The target was RecU, a Holliday junction resolvase from Eubacteriales, possibly represented here by a single domain. Its binding site combined helices and strands with a loop and the C-terminal tail, and the binder was a nanobody of 121 residues.

Target sequence: MANVGKQFEADFKDSIPKDVYCLRLTDSAIGFDVAASTQRFAPKSPYDYVLYKKPMMYALELKSIGTTALSFEGKTPTIKPHQLKNLRKAALHCVAGFIINFRKSNNTYFLSIQAFDEITNYGMFGKKSISELDIVKSGKAVIIPSRIKKVRSSYDLSELFKLAI

Starting nanobody: QVQLQESGGGLVQPGGSLRLSCAASGFTFSRYYMYWVRQAPEKGLEWVSTITGDGGTTYYADSVKGRFTVSRDNAKNTLYLQMNSLKPEDAAQYYCAKYDNMVFGGGTMYRGQGTQVTVSS

Backbone model:
């Protein structure tokens, strides 16, 4: 079977309208800093996509999961600490957050980093994950409708692009 | 000018059934998740059920699972809650609701005036 996480990202990318500027970010390889004469750690990408639909910029981290919740604490969390840090920084200037696909229900959401923090109480009180039920009960997500075209999905992003700062 | 109008409440004996309806207008109904919430006397607002815009997924509070069924008719802009095996603890004012989401404003709940469900022997 194909990698379902890579299939989600490909379907999402193909759903971006052509009049939207799209920059896909990737992790850098390890480089050498000649001026410092040291090997530098490769910087991790702050998020997966930067979109620009005039006049708004979007910083988006994509997650596709086969379970009912995304972990953000523990040994190998699905949401990495640097992703949270970088999305919070981006949110000072643009729409920033997660595009989350729950494969079991086949429902997809945009969750702003502000909404994430509110729902999880900023990681306080032992909260270590966020579930689809948490998101639904909160009412704070933007719904991303989808259609299945044979075995691939198409996503309607129009509601995402109505958000404003 | 979101408008939500609940109906179908009433008095029922324990174990009985009721079907609530919610007429919606002022927004594109099929694009929104719809919610049932309830409020009993001296209690806060309690989430009961949610249904996705296309009706493909339904969610229920543990206290009502297996007894209540949420549904919608997008052609009629109407939300339903079939309540079976009613218990005294189900007695409450029932509201249908939707959210309006903004990045920095959070979700705002819009609800109707509600409909009263009373369960007594």
């Amino acid at each position: 079977m194909a990698n379902v996480g890579k299939q989600f990202e490909a379907d999402f990318k193909d759903s971006i309208p052509k009049d939207v500027y799209c920059l896909r970010l990737t992790d850098s390889a390890i480089g050498f800093d000649v001026a410092a004469s040291t090997q530098r750690f490769a910087p991790k990408s702050p998020y997966d996509y930067v979109l620009y639909k005039k006049p708004m910029m979007y910083a988006l981290e994509l997650k596709s999961i086969g379970t009912t919740a995304l972990s953000f604490e523990g040994k190998t969390p699905t949401i990495k600490p640097h992703q949270l840090k970088n999305l919070r920084k981006a949110a000072l200037h643009c729409v920033a957050g997660f595009i989350i696909n729950f494969r079991k229900s086949n429902n997809t959401y945009f969750l702003s980093i502000q909404a994430f923090d509110e729902i999880t109480n900023y990681g306080m009180f032992g909260k270590k994950s966020i579930s689809e039920l948490d998101i639904v009960k909160s009412g704070k997500a933007v719904i991303i409708p989808s259609r299945i075209k044979k075995v691939r999905s198409s996503y309607d992003l129009s509601e995402l692009f109505k958000l404003a700062i | 000018q979101v408008q939500l109008q609940e109906s179908g409440g009433g008095l029922v004996q324990p174990g009985g059934s009721l079907r609530l309806s919610c007429a919606a207008s002022g927004f594109t109904f099929s694009r929104y998740y719809m919610y049932w919430v309830r409020q009993a006397p001296e209690k806060g607002l309690e989430w009961v059920s949610t249904i996705t815009g296309d009706g493909g997924t339904t969610y229920y509070a543990d206290s009502v699972k297996g007894r209540f069924t949420v549904s919608r008719d997008n052609a009629k802009n109407t939300l339903y809650l079939q309540m079976n095996s009613l218990k005294p603890e189900d007695a409450a004012q029932y509201y249908c609701a939707k959210y309006d989401n903004m990045v920095f404003g959070g979700g705002t709940m819009y609800r109707g005036q509600g409909t009263q469900v009373t369960v007594s022997s």

All complexes were modelled, and every binding outcome is a prediction drawn from them rather than a measurement. Residues are numbered sequentially along each chain, without an antibody scheme.

At the start, binder Y33, Y35, T50 and Y59 gathered around target V136, with framework W47 against target L133 and K137. Binder R31 formed a salt bridge with target E159, while CDR3 reached from the target's G139–I143 loop to its tail at L163–I165.

Step 1, N101V in CDR3, was predicted to improve binding. The asparagine had touched only target V142, whereas valine also lay against K140 and A141. A compact nonpolar side chain probably fitted this loop better than an amide. The variant became the working design.

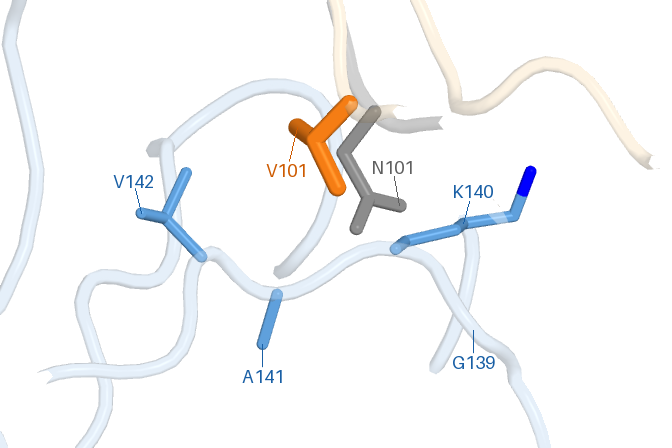
N101V beside target G139–V142, with the old side chain in gray, the new one in orange and target residues in blue. Throughout, dashed lines are the polar contacts of just the one model drawn; the text follows the consensus of the predictions, so the two can differ.

Step 2 paired T50S with T57R in CDR2 and came out far behind in the prediction. Binder T50 had rested on target V136, and T57 had hydrogen-bonded to target N107. The variant could not be placed reliably. Either the lost methyl group or the long, charged arginine might have been responsible, and neither mutation was kept.

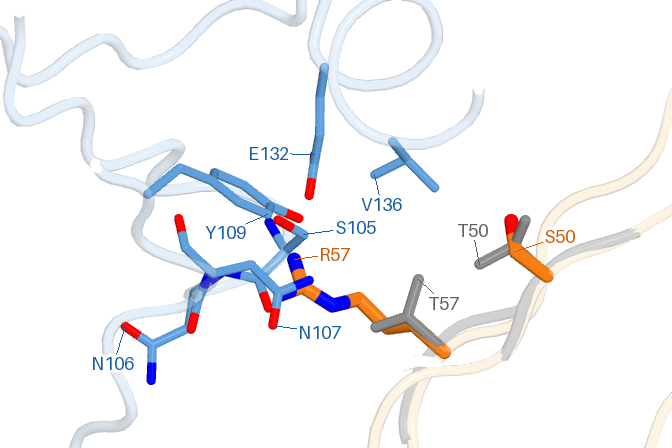
T50S and T57R overlaid on the earlier pose, near target N107, Y109, E132 and V136.

Step 3, V101F, was predicted to be severely damaging. Valine's fit against target K140–V142 gave way to an uncertain binding arrangement. Phenylalanine is also nonpolar, so its bulk was the likelier problem, and valine stayed.

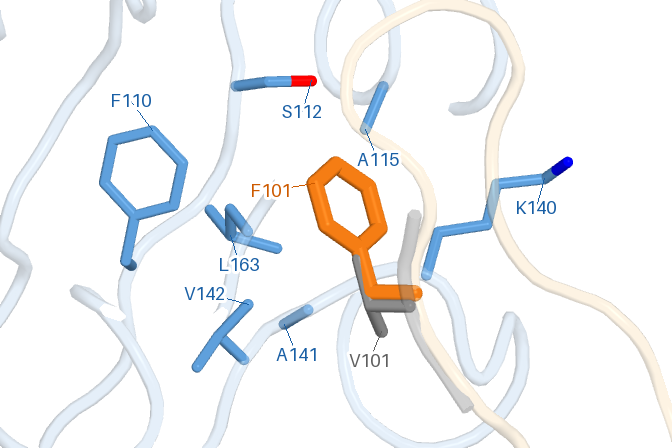
V101F among target F110, S112, K140–V142 and L163.

In step 4, Y35F in CDR1 was predicted to impair binding greatly. The tyrosine had leaned on target V136 and hydrogen-bonded to its backbone, and without the hydroxyl no dependable complex emerged. That bond may have fixed the nanobody's position at the end of the target helix.

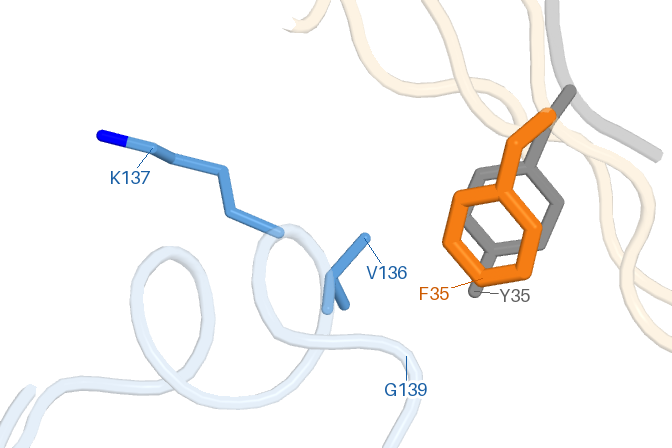
Y35F next to target V136, K137 and G139.

Step 5 tried Y35R, which also fell far behind in the prediction. The model settled on no clear pose to replace the tyrosine's hold on target V136. Arginine can donate hydrogen bonds, but presumably could not reproduce the geometry of a hydroxyl on a rigid ring. Y35 was retained.

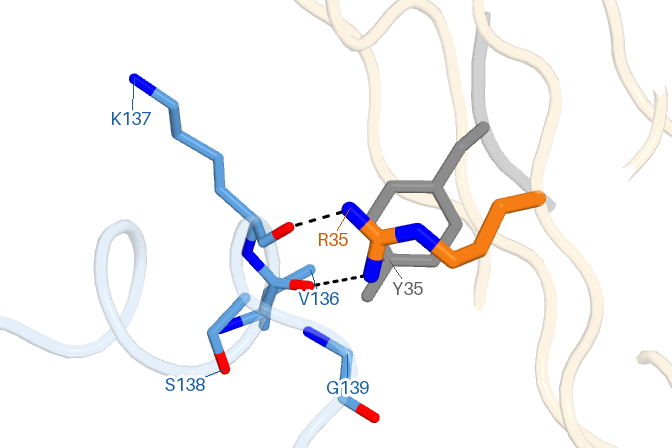
Y35R alongside target V136–G139.

V101Y, in step 6, was predicted to be strongly damaging. Where valine had nestled against target K140–V142, tyrosine left the docking unresolved. As with phenylalanine, the loop appeared to accommodate an aromatic ring poorly.

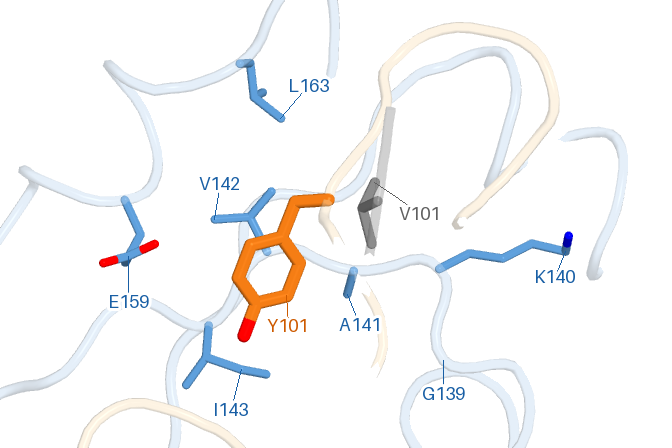
V101Y with target G139–I143, E159 and L163.

Step 7, Y59F in CDR2, was predicted to be tolerated, with essentially no change. Hydrogen bonds to target N107 and E132 disappeared, but the ring still covered E132, L133 and V136. This suggested that the ring mattered more here than the hydroxyl, whose partners could bond to water instead. The working design kept Y59.

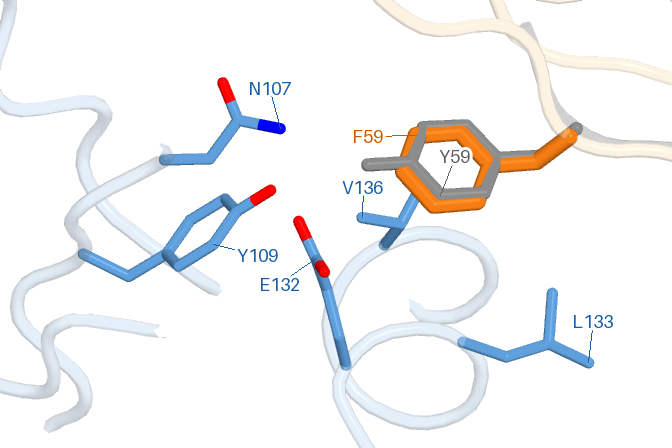
Y59F facing target N107, E132, L133 and V136.

Step 8 combined Y33T in CDR1 with Y59M and was predicted to impair binding severely. Binder Y33 had hydrogen-bonded to target Y109 and touched Y109, V136 and I143, while binder Y59 had lain along the target helix. No trustworthy pose remained. Removing both rings probably stripped much of the packing around V136, although their separate effects were unknown. The pair was dropped.

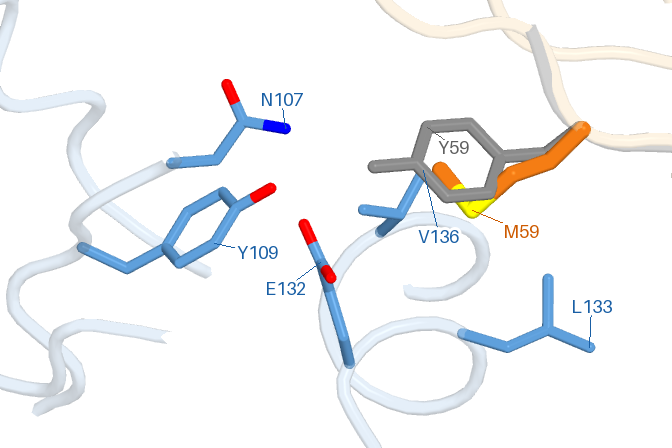
Y59M superimposed on the earlier pose, near target N107, E132, L133 and V136.

With T52E in CDR2, step 9 came out far behind in the prediction. The threonine had only grazed target N107, yet the glutamate variant had no well-defined placement. Crowding or repulsion from target E132 was possible, but the original contact did not explain so large a loss.

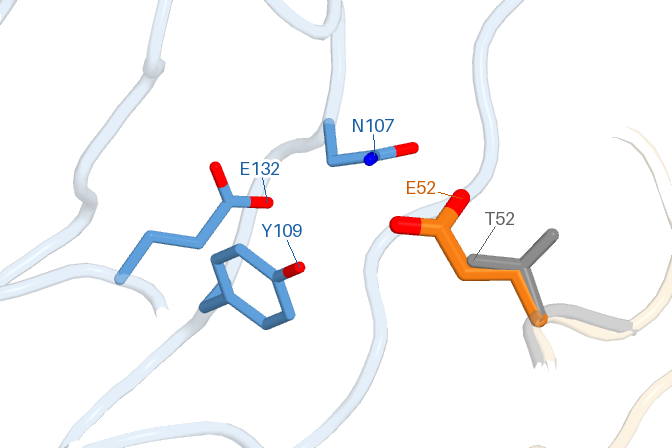
T52E overlaid on the earlier pose beside target N107, Y109 and E132.

Step 10, V103A in CDR3, was predicted to be advantageous. Valine's contact with target V95 was exchanged for a hydrogen bond between the backbones of binder A103 and target A164, and binder M102 also came to rest on A164. The smaller side chain may have let CDR3 approach the tail more closely. The mutation joined N101V in the working design.

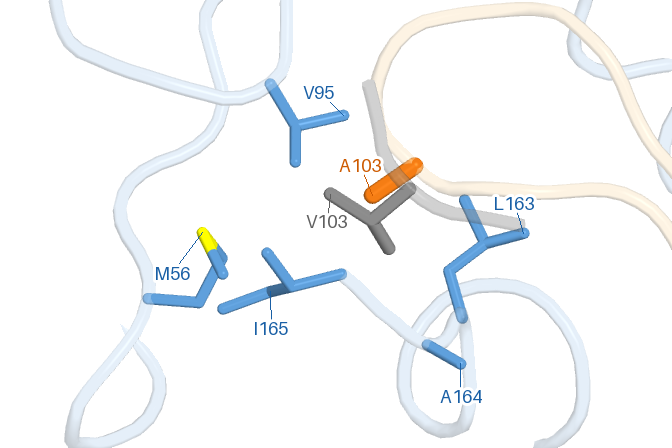
V103A near target M56, V95 and L163–I165.

Step 11 introduced Y99R in CDR3, which was predicted to be highly damaging. The tyrosine had lain over target G139, and the arginine variant yielded no reliable complex. Glycine leaves backbone exposed for a flat ring to cover, whereas a positive charge may have been unwelcome near target K137 and K140. Y99 stayed.

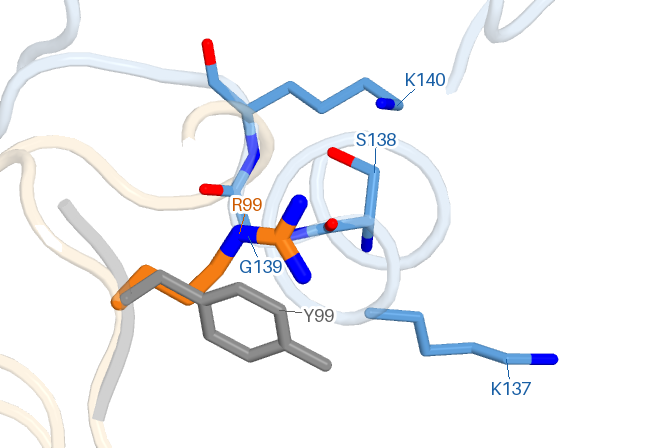
Y99R placed on the earlier pose, alongside target K137–K140.

In step 12, G107A in CDR3 came out ahead in the prediction. Glycine had made no consistent contact, but alanine reached target K140. Binder G105 also gained a backbone hydrogen bond to target S112, while binder F104 lost contact with target I165. The added methyl group may have both supplied packing and steadied CDR3. It was carried forward.

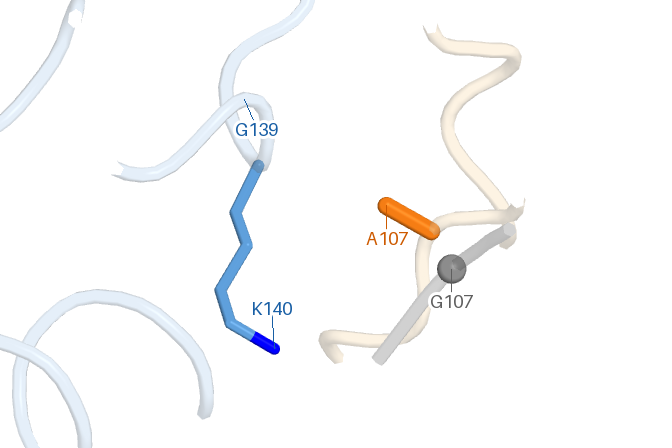
G107A beside target G139 and K140.

Step 13, Y59N, was predicted to impair binding sharply and was discarded. Tyrosine had spanned target E132, L133 and V136, while asparagine left the binding mode uncertain. Set beside the tolerated phenylalanine, this implied that a short polar group could not substitute for the ring's broad surface.

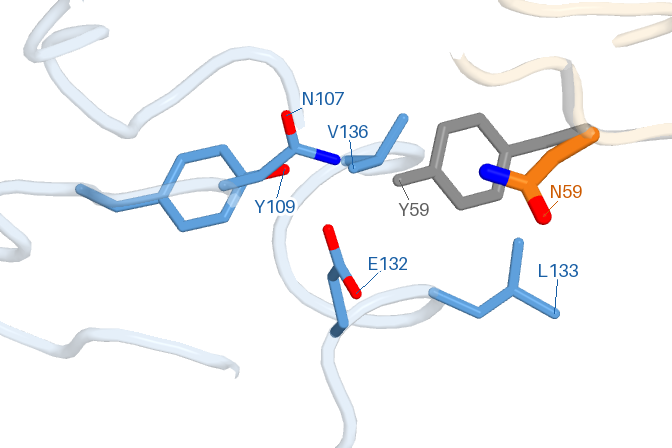
Y59N overlaid on the earlier pose, with target N107, E132, L133 and V136.

G105R, in CDR3, was predicted to be damaging in step 14. The backbone hydrogen bond to target S112 was lost, and arginine merely brushed target I165. A new contact between binder F104 and target M56 evidently did not compensate. Glycine, which was retained, probably allowed a backbone shape that arginine disfavored.

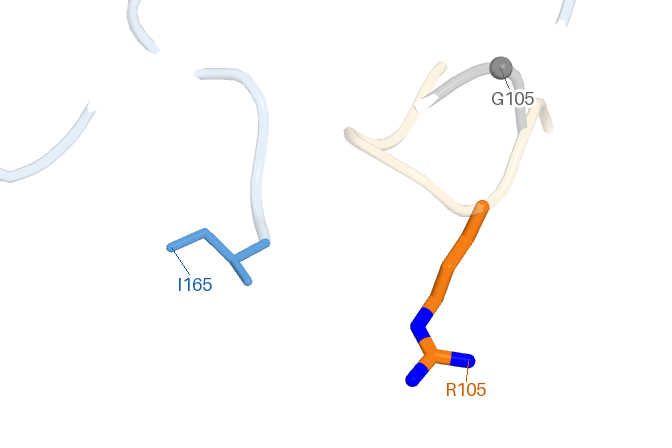
G105R near target I165, with the old binder superimposed on the new pose.

Step 15 brought together D54N and Y59F in CDR2 and was predicted to improve binding. Binder position 54 had no stable target contact before or after. F59 again gave up the bonds to target N107 and E132 while preserving the ring contacts, and binder Y35 regained packing against target V136. Y59F alone had been neutral in an earlier background, so removing the charge at 54 may have helped, but the contacts did not settle the cause. Both mutations entered the working design.

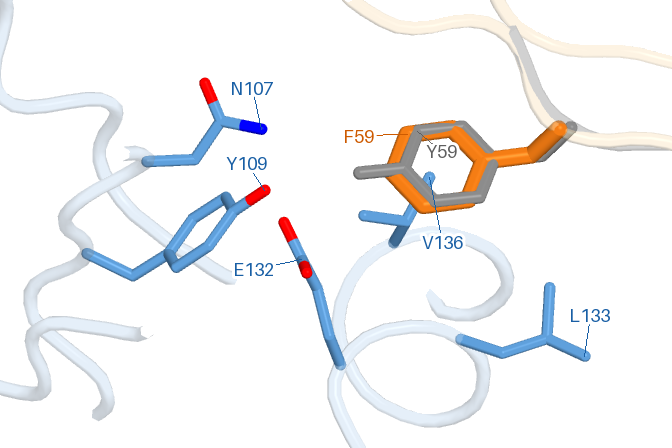
Y59F among target N107, Y109, E132, L133 and V136.

Step 16, T50L with A107E, came out behind in the prediction. Leucine touched target V136 as threonine had, and glutamate kept contact with target K140, formed a salt bridge to it and reached G139. These contacts did not account for the decline. Leucine might have crowded the interface, or the salt bridge might not have repaid the cost of shedding water. Neither mutation was adopted.

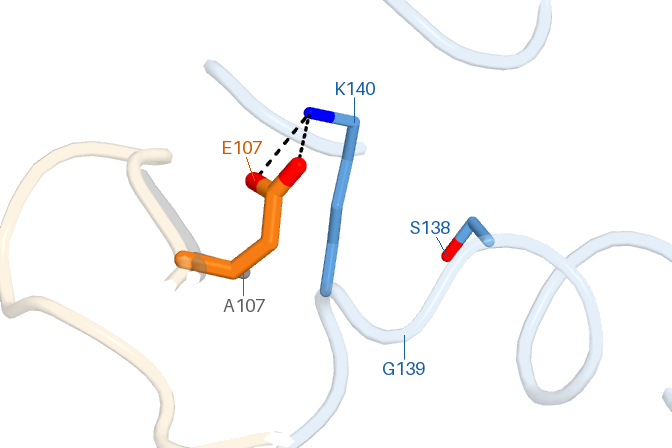
A107E next to target S138, G139 and K140.

Step 17 combined T57S with V101Y and was predicted to be severely damaging. Serine preserved the hydrogen bond to target N107. Tyrosine still met target K140 and V142 but lost valine's contacts with A141 and L163. Since V101Y alone had fared similarly, it was the likelier cause, and the working design was unchanged.

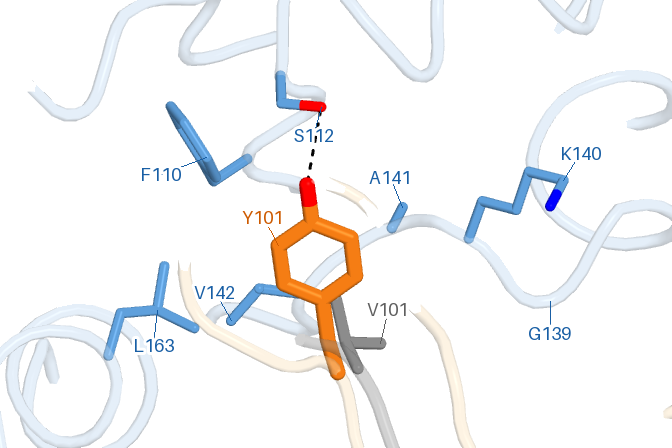
V101Y surrounded by target F110, S112, G139–V142 and L163.

The best design overall was that of step 15, carrying D54N, Y59F, N101V, V103A and G107A. It came out far ahead of the start in the prediction, with a confidently modelled interface.

Final nanobody: QVQLQESGGGLVQPGGSLRLSCAASGFTFSRYYMYWVRQAPEKGLEWVSTITGNGGTTFYADSVKGRFTVSRDNAKNTLYLQMNSLKPEDAAQYYCAKYDVMAFGGATMYRGQGTQVTVSS

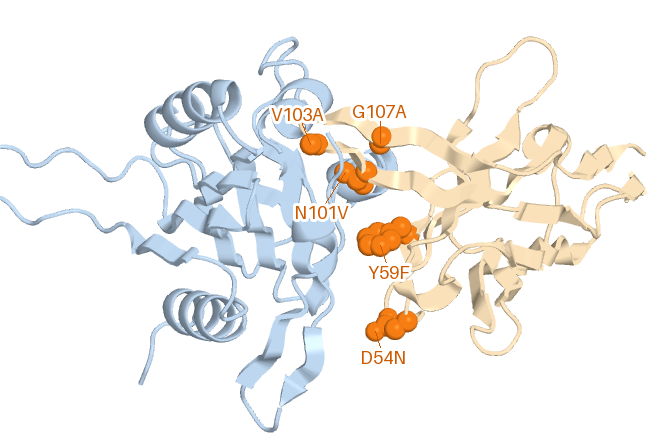
The final complex, with the target in pale blue, the binder in pale orange and side chains that differ from the start as orange spheres.

Taken together, the predictions favored a binder that surrounded target V136 with aromatic rings. That meant tyrosine at binder position 35, with its hydroxyl bonded to the target backbone, and either phenylalanine or tyrosine at 59. Binder Y33, T50 and T57 completed this patch, though none was varied alone, and R31 and W47 supplied contacts that went untested.

Along the target's loop and tail, the predictions favored tyrosine at binder position 99 and small residues nearby: valine at 101, alanine at 103 and 107, and glycine at 105. They argued against aromatic bulk at 101, phenylalanine at 35, asparagine at 59, glutamate at 52, and arginine at 35, 99 or 105. Close fit and bonds involving the backbone appeared to count for more than added charge.